# Substitutions in an antibody Fv against bacterial 30S ribosomal protein S9

Target, bacterial 30S ribosomal protein S9: MEHAVGTRKRAVAKVWLLPGPGEFSINGKKIDEYLKRRDLVELALRPLHLTESVSKLDVKVQVSGGGVSAQASAISFGIARALVKHEPTYQKQLKDAGLLTRDSREKERMKYGLAKRRKSFQWTKR

Starting antibody Fv: VH: QVQLVQSGAEVKKPGASVKVSCKASGYTFAKHYMHWVRQAPGQGLEWMGYILPRYDLIKYNEKFKGKATMTSDTSASTAYMELSSLRSDDTAVYYCARLGSTTRALEYWGQGTTVTVSS VL: DIVMTQSPSTLSASVGDRVTITCKASQSIYKVLAWYQQKPGKAPKLLISDASKLQSGVPSRFSGSGSGTEFTLTISSLQPDDFATYFCQQSVYHPNTFGQGTKLEIK

Predicted complex (target, then binder):
Amino acid sequence: MEHAVGTRKRAVAKVWLLPGPGEFSINGKKIDEYLKRRDLVELALRPLHLTESVSKLDVKVQVSGGGVSAQASAISFGIARALVKHEPTYQKQLKDAGLLTRDSREKERMKYGLAKRRKSFQWTKR
Amino acid sequence: QVQLVQSGAEVKKPGASVKVSCKASGYTFAKHYMHWVRQAPGQGLEWMGYILPRYDLIKYNEKFKGKATMTSDTSASTAYMELSSLRSDDTAVYYCARLGSTTRALEYWGQGTTVTVSS
Amino acid sequence: DIVMTQSPSTLSASVGDRVTITCKASQSIYKVLAWYQQKPGKAPKLLISDASKLQSGVPSRFSGSGSGTEFTLTISSLQPDDFATYFCQQSVYHPNTFGQGTKLEIK
């Protein structure tokens, strides 16, 4: 069982990961019941999807503060941090997707040919 | 027992499209990642991407974006891959394969669907 | 993309031989490497996951080792059923990539 905290604006998400078939609860409700909007569900699932882990891990979340969009982002960050604790080989992929960056004051940009953009990830519908 | 049964061989002309099916049984279809892999004649294996039917979450190998469209029908326990604007270099065997429950490897494979594109 | 390079491309061997196939990754893939066996006209069959974890139902004469960038598949005593093409695959990074294959032929 791995645990991590994600934050976004005033939202704080406490995340627990356990081995399991992919149950996902937020404050005692199923992810779809809590977030309701498809785009927020996809945002919260993004770190699990990029690592092909949605069907391999159960997720329990306790989230508070902020609006539902900020909560979904906080959940996403918390899951990504817990995933790296669970499986360190996920770190680079999750970092490159911007899911491990918690400091919003500054974007890291490399001068030598790497313009690190905040880019949309592929599974987001166009 | 996990089984993946694919649709039959297809012969198409350039410019046409084809939709390959992969019917799954022996497990809860919606909860497992389904991958697609192709193999051109006499060539190695090439990963095309995957879908998780439960949330309709899809990841494409960038090489195949615009060529391949992956979908699924949970009520029929069937994954689909459509190839559009076929060209002769799309001639290949196309496999569906399910990700293992506890592994990061493709544990179960369909028998393959041969798609031949000839003018 | 991670390039997976197998050697040799073709290997001729006799029943009873010990054979080793090597797979090299262009950058570290940790231990997240799978080996597959494919016979002509058939789908690939998973032999080994996580570099060394033998799949259920695969004979114990197959073994795998390695981590980082170099991996090996070993068949300790070659049997007639083992003449096939073998592929390695990394699944740490997208796109997932396969080695070009090693064809194991009867001598």

Residues are numbered sequentially along each chain. Binder residues carry the label VH or VL, and residues without one belong to the target. All structures and binding outcomes here are computational estimates, and none has been measured.

The site combines a helical stretch containing Val41, Leu45 and His49, the following loop from Glu52 to Lys56, and a second helical patch from Thr89 to Gln93. In the starting model, VH Tyr33, VH His35 and VH Tyr50 gather around Glu52, while VH Tyr55 and VH Leu57 lie against the first helical stretch. VH Arg104 and the VL loops meet the second patch. Each round is compared with the baseline, the best design so far, beginning with this Fv.

Round 1. Bearing the substitution of VH tyrosine 50 to glutamine, the binder is predicted to bind far less strongly. The tyrosine, in CDR-H2, rests against His49 and Glu52 and hydrogen bonds to the His49 backbone. Glutamine can form hydrogen bonds too, but probably cannot match the ring's reach and broad surface. The variant cannot be placed reliably on the target, and the baseline stays.

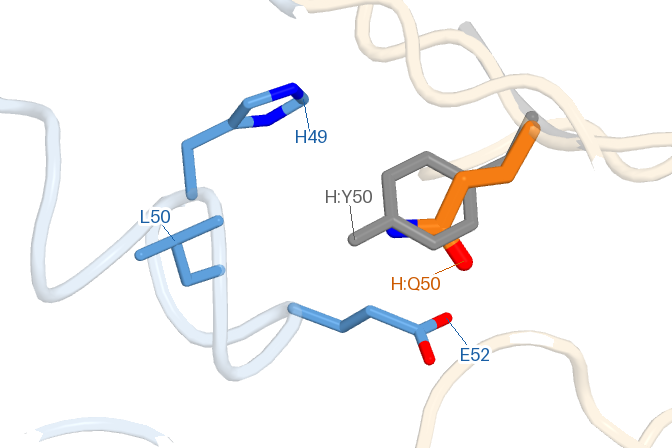
VH tyrosine 50 to glutamine, overlaid on the baseline pose near His49, Leu50 and Glu52, with the old side chain gray, the new one orange and target residues blue. Each close-up shows one of several predicted models, with close polar atoms joined by dashes; only those that persist from model to model count as bonds in the text.

Round 2. Applied together, VH lysine 31 to arginine and VH aspartate 56 to glutamate are predicted to benefit binding. Both preserve charge. In CDR-H1, VH Arg31 keeps the hydrogen bond from its backbone to Ser55. In CDR-H2, the aspartate only grazes Arg38, whereas the glutamate bonds to it through its own backbone. VL His94 also gains contact with Leu50. These additions may explain the gain, though neither substitution can be credited alone. Both enter the baseline.

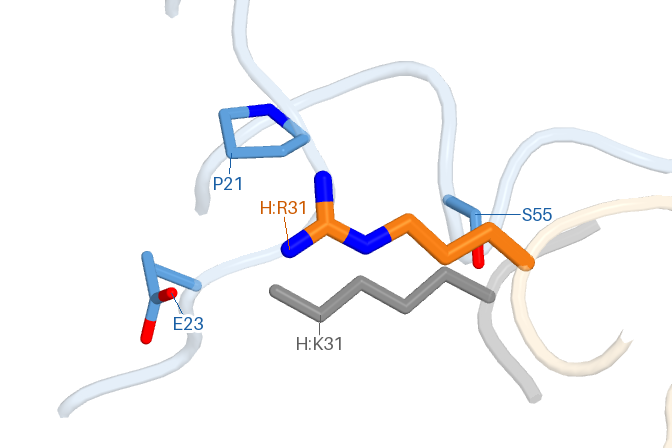
VH lysine 31 to arginine, with Pro21, Glu23 and Ser55.

Round 3. With VH tyrosine 33 to glutamine and VH leucine 57 to isoleucine, the predicted complex is far looser than with the baseline. VH Tyr33, in CDR-H1, hydrogen bonds to His49 and covers Glu52 and Val54, while VH Leu57, in CDR-H2, lies along Glu42, Leu45 and His49. Losing the ring or moving the aliphatic branch point could each spoil the fit, but there is no dependable model of the complex to inspect. Neither is kept.

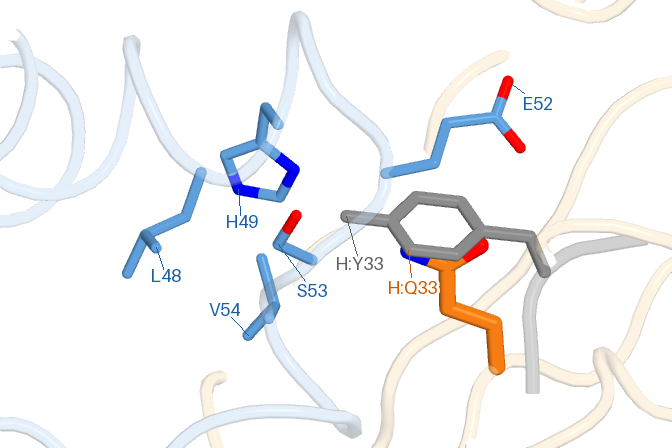
VH tyrosine 33 to glutamine, with His49, Glu52 and Val54.

Round 4. The variant with VL valine 32 to leucine falls far below the baseline in predicted binding. This CDR-L1 valine sits against Thr89. Leucine is also hydrophobic, but it is longer and branches farther out, so the space may be too tight for it. No trustworthy bound arrangement emerges to confirm this, and valine stays.

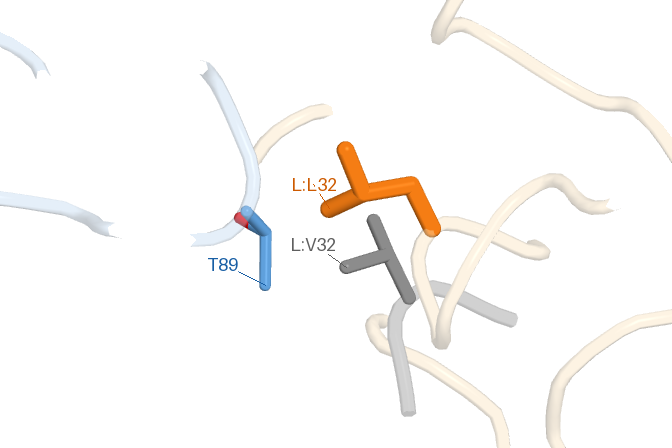
VL valine 32 to leucine, with Thr89.

Round 5. Carrying VH arginine 31 to methionine, the binder is expected to bind less strongly. Methionine touches Gly22, but the backbone hydrogen bond to Ser55 disappears. VH Arg54 also trades its bond to the Gly22 backbone for a salt bridge with Asp32. A side chain can thus influence a backbone contact, perhaps by changing how its loop sits. The baseline keeps arginine.

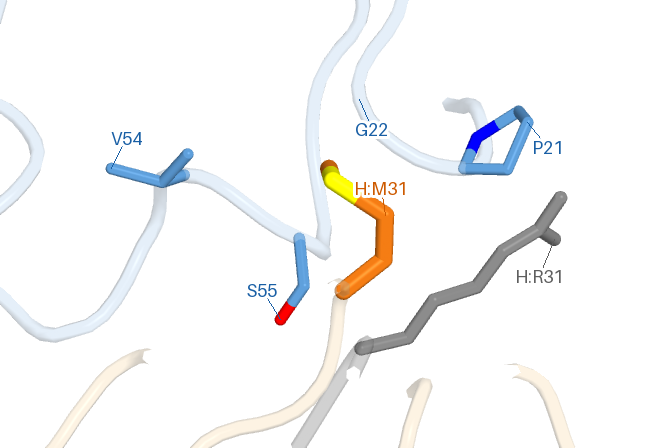
VH arginine 31 to methionine, with Pro21, Gly22, Val54 and Ser55.

Round 6. Applied to this binder, VH isoleucine 58 to lysine is predicted to be about neutral for binding. Either residue at this CDR-H2 position hydrogen bonds to His49 through its own backbone. That bond survives the change from hydrophobic to charged, which probably explains the tolerance. With no clear gain, isoleucine remains.

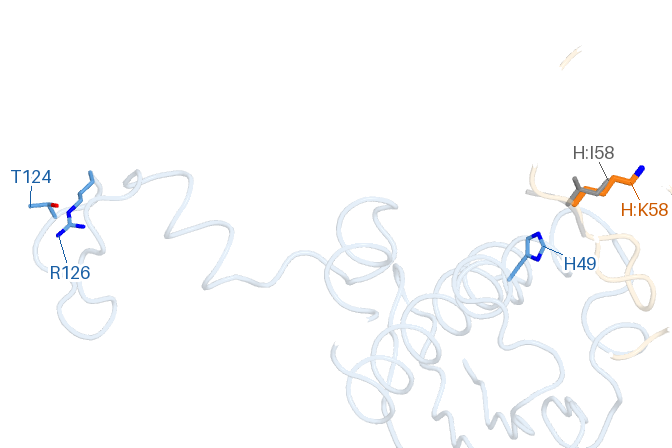
VH isoleucine 58 to lysine, with His49, Thr124 and Arg126.

Round 7. The modelled complex with VH threonine 103 to arginine is likely no tighter or looser than the baseline complex. The threonine, in CDR-H3, bonds through its backbone to Lys56, which the arginine only brushes. That hydrogen bond therefore seems to contribute little. The baseline is unchanged.

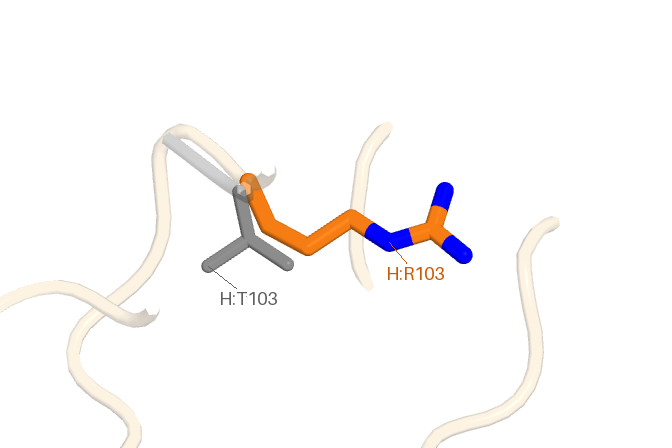
VH threonine 103 to arginine, with no target residue near enough to be drawn.

Round 8. The variant with VH leucine 99 to valine outperforms the baseline in predicted binding. Both side chains touch Glu52 from CDR-H3, and the bond from VH Thr103 to Lys56 drops out of this model. A smaller residue may fit more comfortably beside Glu52, but the contacts do not explain the improvement. Valine is carried forward.

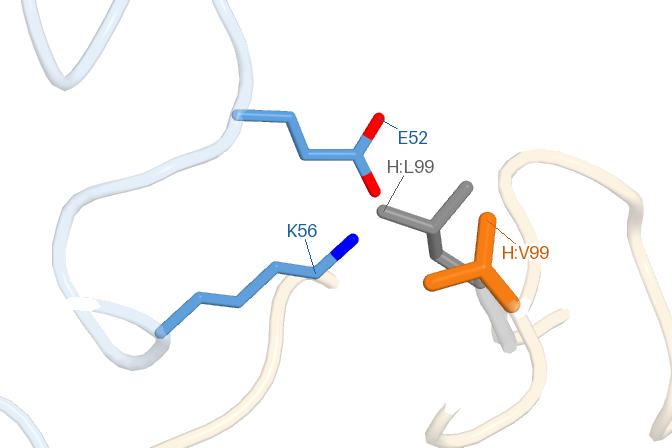
VH leucine 99 to valine, with Glu52 and Lys56.

Round 9. Bearing VL tyrosine 93 to leucine, the binder is predicted to bind more strongly. The CDR-L3 tyrosine leans on Lys92, whereas leucine meets both Lys92 and Gln93. The backbone of neighbouring VL His94 now bonds to Gln93, and VH Arg104 gains a salt bridge with Glu87. The more compact side chain plausibly lets the binder settle against this helix. Leucine joins the baseline.

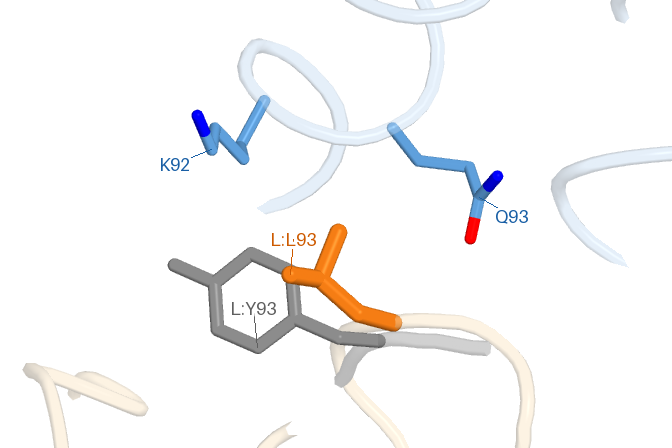
VL tyrosine 93 to leucine, with Lys92 and Gln93.

Round 10. Changing VH tyrosine 33 to arginine is predicted to be highly detrimental to binding. The tyrosine bonds to His49 and fits against His49, Glu52 and Val54, while the arginine variant finds no convincing placement. A positive charge near Glu52 might look attractive, but it apparently cannot replace a rigid ring tipped with a hydroxyl. Tyrosine stays.

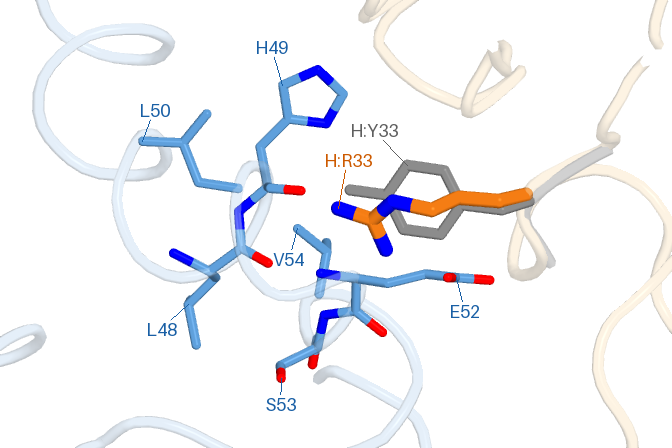
VH tyrosine 33 to arginine, overlaid on the baseline pose near His49, Glu52 and Val54.

Round 11. With VH tyrosine 50 to asparagine and VH isoleucine 58 to tyrosine, the complex is expected to be looser. VH Asn50 hydrogen bonds to Glu52, as VL His94 now does, but the original ring's packing and its bond to the His49 backbone are gone. VH Tyr58 preserves that position's backbone bond to His49. Rounds 1 and 6 make VH position 50 the likelier cause, although neither substitution is tested alone. Both are set aside.

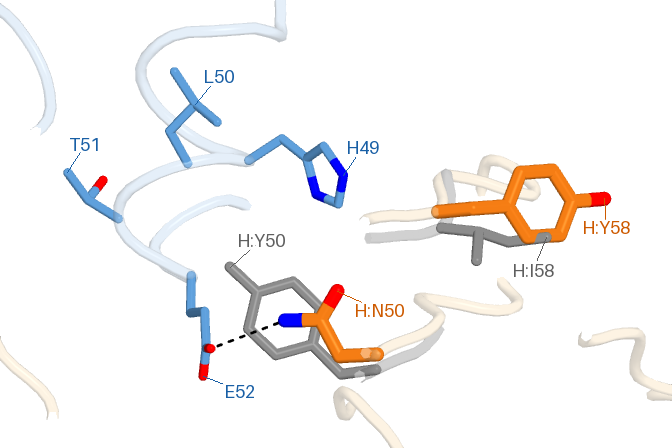
VH tyrosine 50 to asparagine and VH isoleucine 58 to tyrosine, with His49, Leu50, Thr51 and Glu52.

Round 12. The pairing of VH arginine 31 to asparagine with VH tyrosine 33 to lysine greatly underperforms the baseline in computed binding. In the current baseline, VH Arg31 forms a salt bridge with Glu23 as well as its bond to Ser55. The variant docks differently: VH Asn31 touches His49, and VH Lys33 bonds to Gln93 and the Leu50 backbone while lying against Leu50 and Glu52. These contacts apparently fail to make up for the old ones, including the tyrosine's hold on His49 and Val54. The baseline stands.

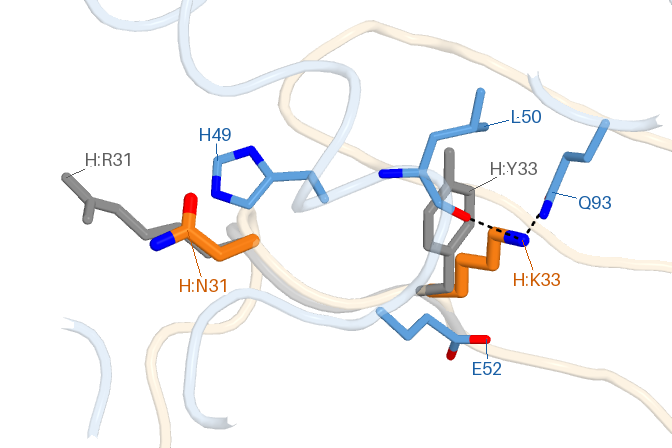
VH arginine 31 to asparagine and VH tyrosine 33 to lysine, with the baseline overlaid on the variant near His49, Leu50, Glu52 and Gln93.

Round 13. Carrying VH tyrosine 55 to glycine, the binder is predicted to bind with roughly unchanged strength. The CDR-H2 tyrosine covers Val41, Leu45 and Val54 and bonds through its backbone to Arg38, whereas glycine merely skims Phe121. Nearby, VH Leu57 shifts from Leu45 to Val54, VH Tyr33 loses Val54, and VH Glu56 loses its bond to Arg38. New contacts from VH Tyr50 to the Leu50 backbone and from VH Arg31 to Ser55 may compensate, but it is unclear why so large a change costs so little. Tyrosine is retained.

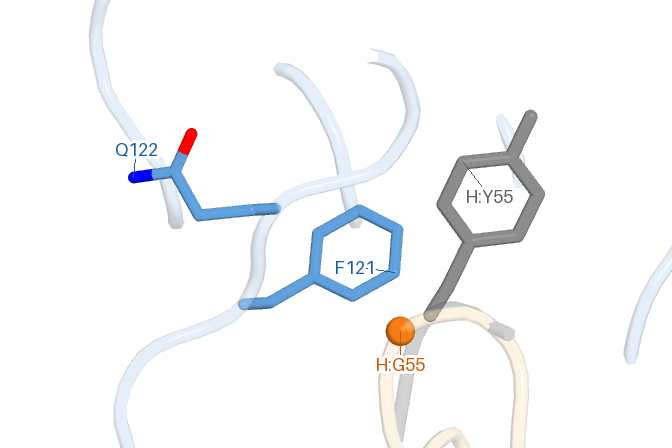
VH tyrosine 55 to glycine, with the baseline overlaid on the variant near Phe121 and Gln122.

Round 14. Applied alone, VH tyrosine 33 to phenylalanine is predicted to harm binding severely. The ring still lies against His49, Glu52 and Val54, but without the hydroxyl it cannot hydrogen bond to His49. VH Ile58 loses its backbone bond to His49 as well, and a new bond from VL His94 to Glu52 does not rescue the design. Since only the hydroxyl is removed, this suggests that aromatic packing alone is insufficient here. The substitution is dropped.

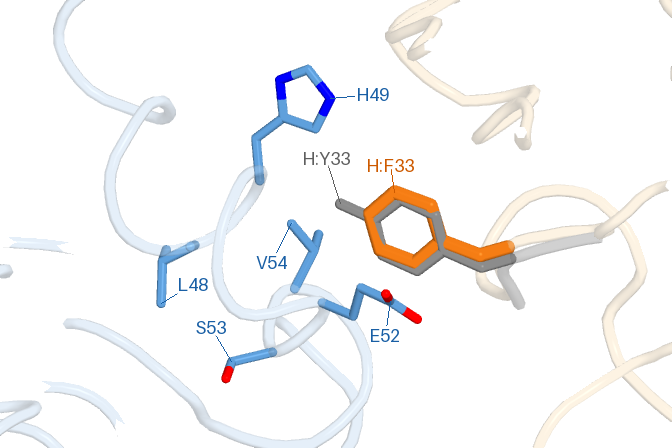
VH tyrosine 33 to phenylalanine, with His49, Glu52 and Val54.

Round 15. When VH tyrosine 33 to phenylalanine is combined with VL leucine 93 to phenylalanine, the predicted complex is much looser than with the baseline. His49 again loses its bonds to VH positions 33 and 58. VL Phe93 still touches Lys92 and Gln93, but VL His94 gives up its backbone bond to Gln93 and bonds to Glu52. VH Glu56 gains a salt bridge with Arg38. The missing hydroxyl could account for the result by itself, leaving the VL effect uncertain. Neither substitution is kept.

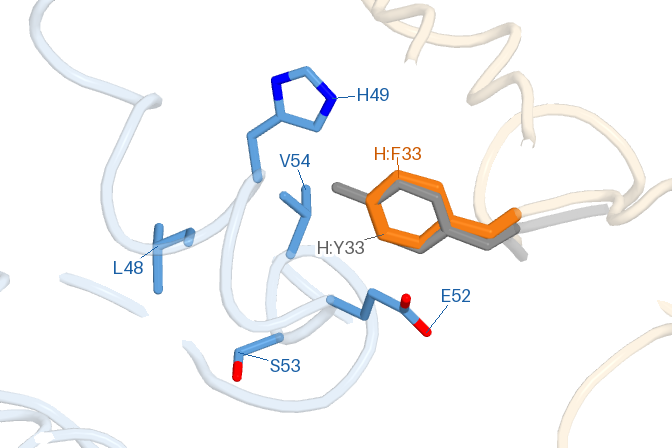
VH tyrosine 33 to phenylalanine in the paired variant, with His49, Glu52 and Val54.

Round 16. The variant with VH histidine 35 to asparagine and VH valine 99 to serine trails the baseline by a wide margin in predicted binding. The CDR-H1 histidine hydrogen bonds to Glu52, while the shorter asparagine makes no lasting target contact. Serine supplies its own bond to Glu52, which valine only lightly touches in this baseline. Elsewhere, VH Arg104 exchanges its links to Glu87 and Thr89 for one to Gln93, VL His94 loses its backbone bond to Gln93, and VH Glu56 forms a salt bridge with Arg38. It may matter from which direction Glu52 is held, but the two substitutions cannot be separated. Both are discarded.

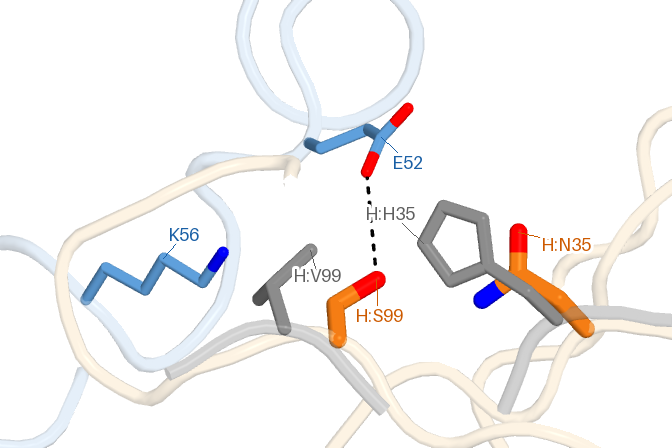
VH histidine 35 to asparagine and VH valine 99 to serine, with Glu52 and Lys56.

Round 17. Bearing VH isoleucine 58 to lysine and VL leucine 93 to tyrosine, the binder is expected to bind less strongly. VH Lys58 keeps the backbone bond to His49. VL Tyr93 touches Lys92 but not Gln93, VL His94 loses its backbone bond to Gln93, and VL Val32 parts from Thr89. Because lysine is neutral in round 6 and the tyrosine undoes round 9, the VL substitution is the probable cause. Neither is adopted.

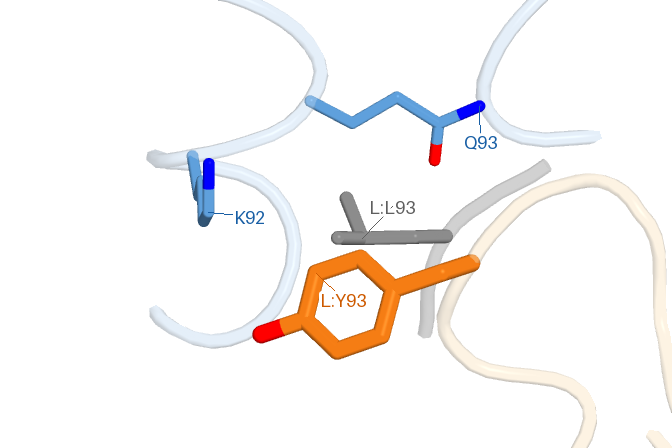
VL leucine 93 to tyrosine, with Lys92 and Gln93.

The best design in the series is the baseline from round 9: VH: QVQLVQSGAEVKKPGASVKVSCKASGYTFARHYMHWVRQAPGQGLEWMGYILPRYELIKYNEKFKGKATMTSDTSASTAYMELSSLRSDDTAVYYCARVGSTTRALEYWGQGTTVTVSS VL: DIVMTQSPSTLSASVGDRVTITCKASQSIYKVLAWYQQKPGKAPKLLISDASKLQSGVPSRFSGSGSGTEFTLTISSLQPDDFATYFCQQSVLHPNTFGQGTKLEIK

It carries VH lysine 31 to arginine, VH aspartate 56 to glutamate, VH leucine 99 to valine and VL tyrosine 93 to leucine. Its interface is modelled with confidence, and its predicted binding is far better than that of the starting Fv.

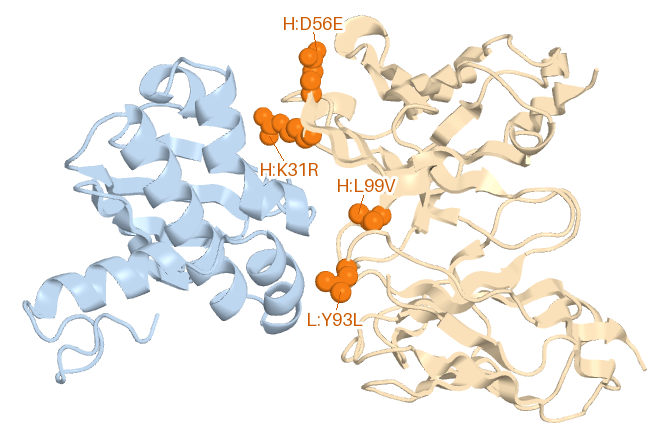
The whole final complex, with the target pale blue, the binder pale orange and the side chains that differ from the start as orange spheres.

Against this target, the predictions favor a binder that holds His49 and Glu52 with both packing and well-placed hydrogen bonds. The clearest preference is for tyrosine at VH position 33, hydroxyl included, followed by tyrosine at VH position 50. Histidine at VH position 35 also appears worth keeping, though that evidence comes from a paired substitution. Compact hydrophobic residues do best at three other positions: valine at VH position 99 beside Glu52, valine at VL position 32 against Thr89, and leucine at VL position 93 against Lys92 and Gln93. Arginine at VH position 31 and glutamate at VH position 56 are favored as a pair, near the oppositely charged Glu23 and Arg38.

VH positions 55, 58 and 103 tolerate the single substitutions tried, without gaining from them. The predictions argue against replacing either central tyrosine, putting methionine at VH position 31, or adding bulk where VL meets the helix from Thr89 to Gln93.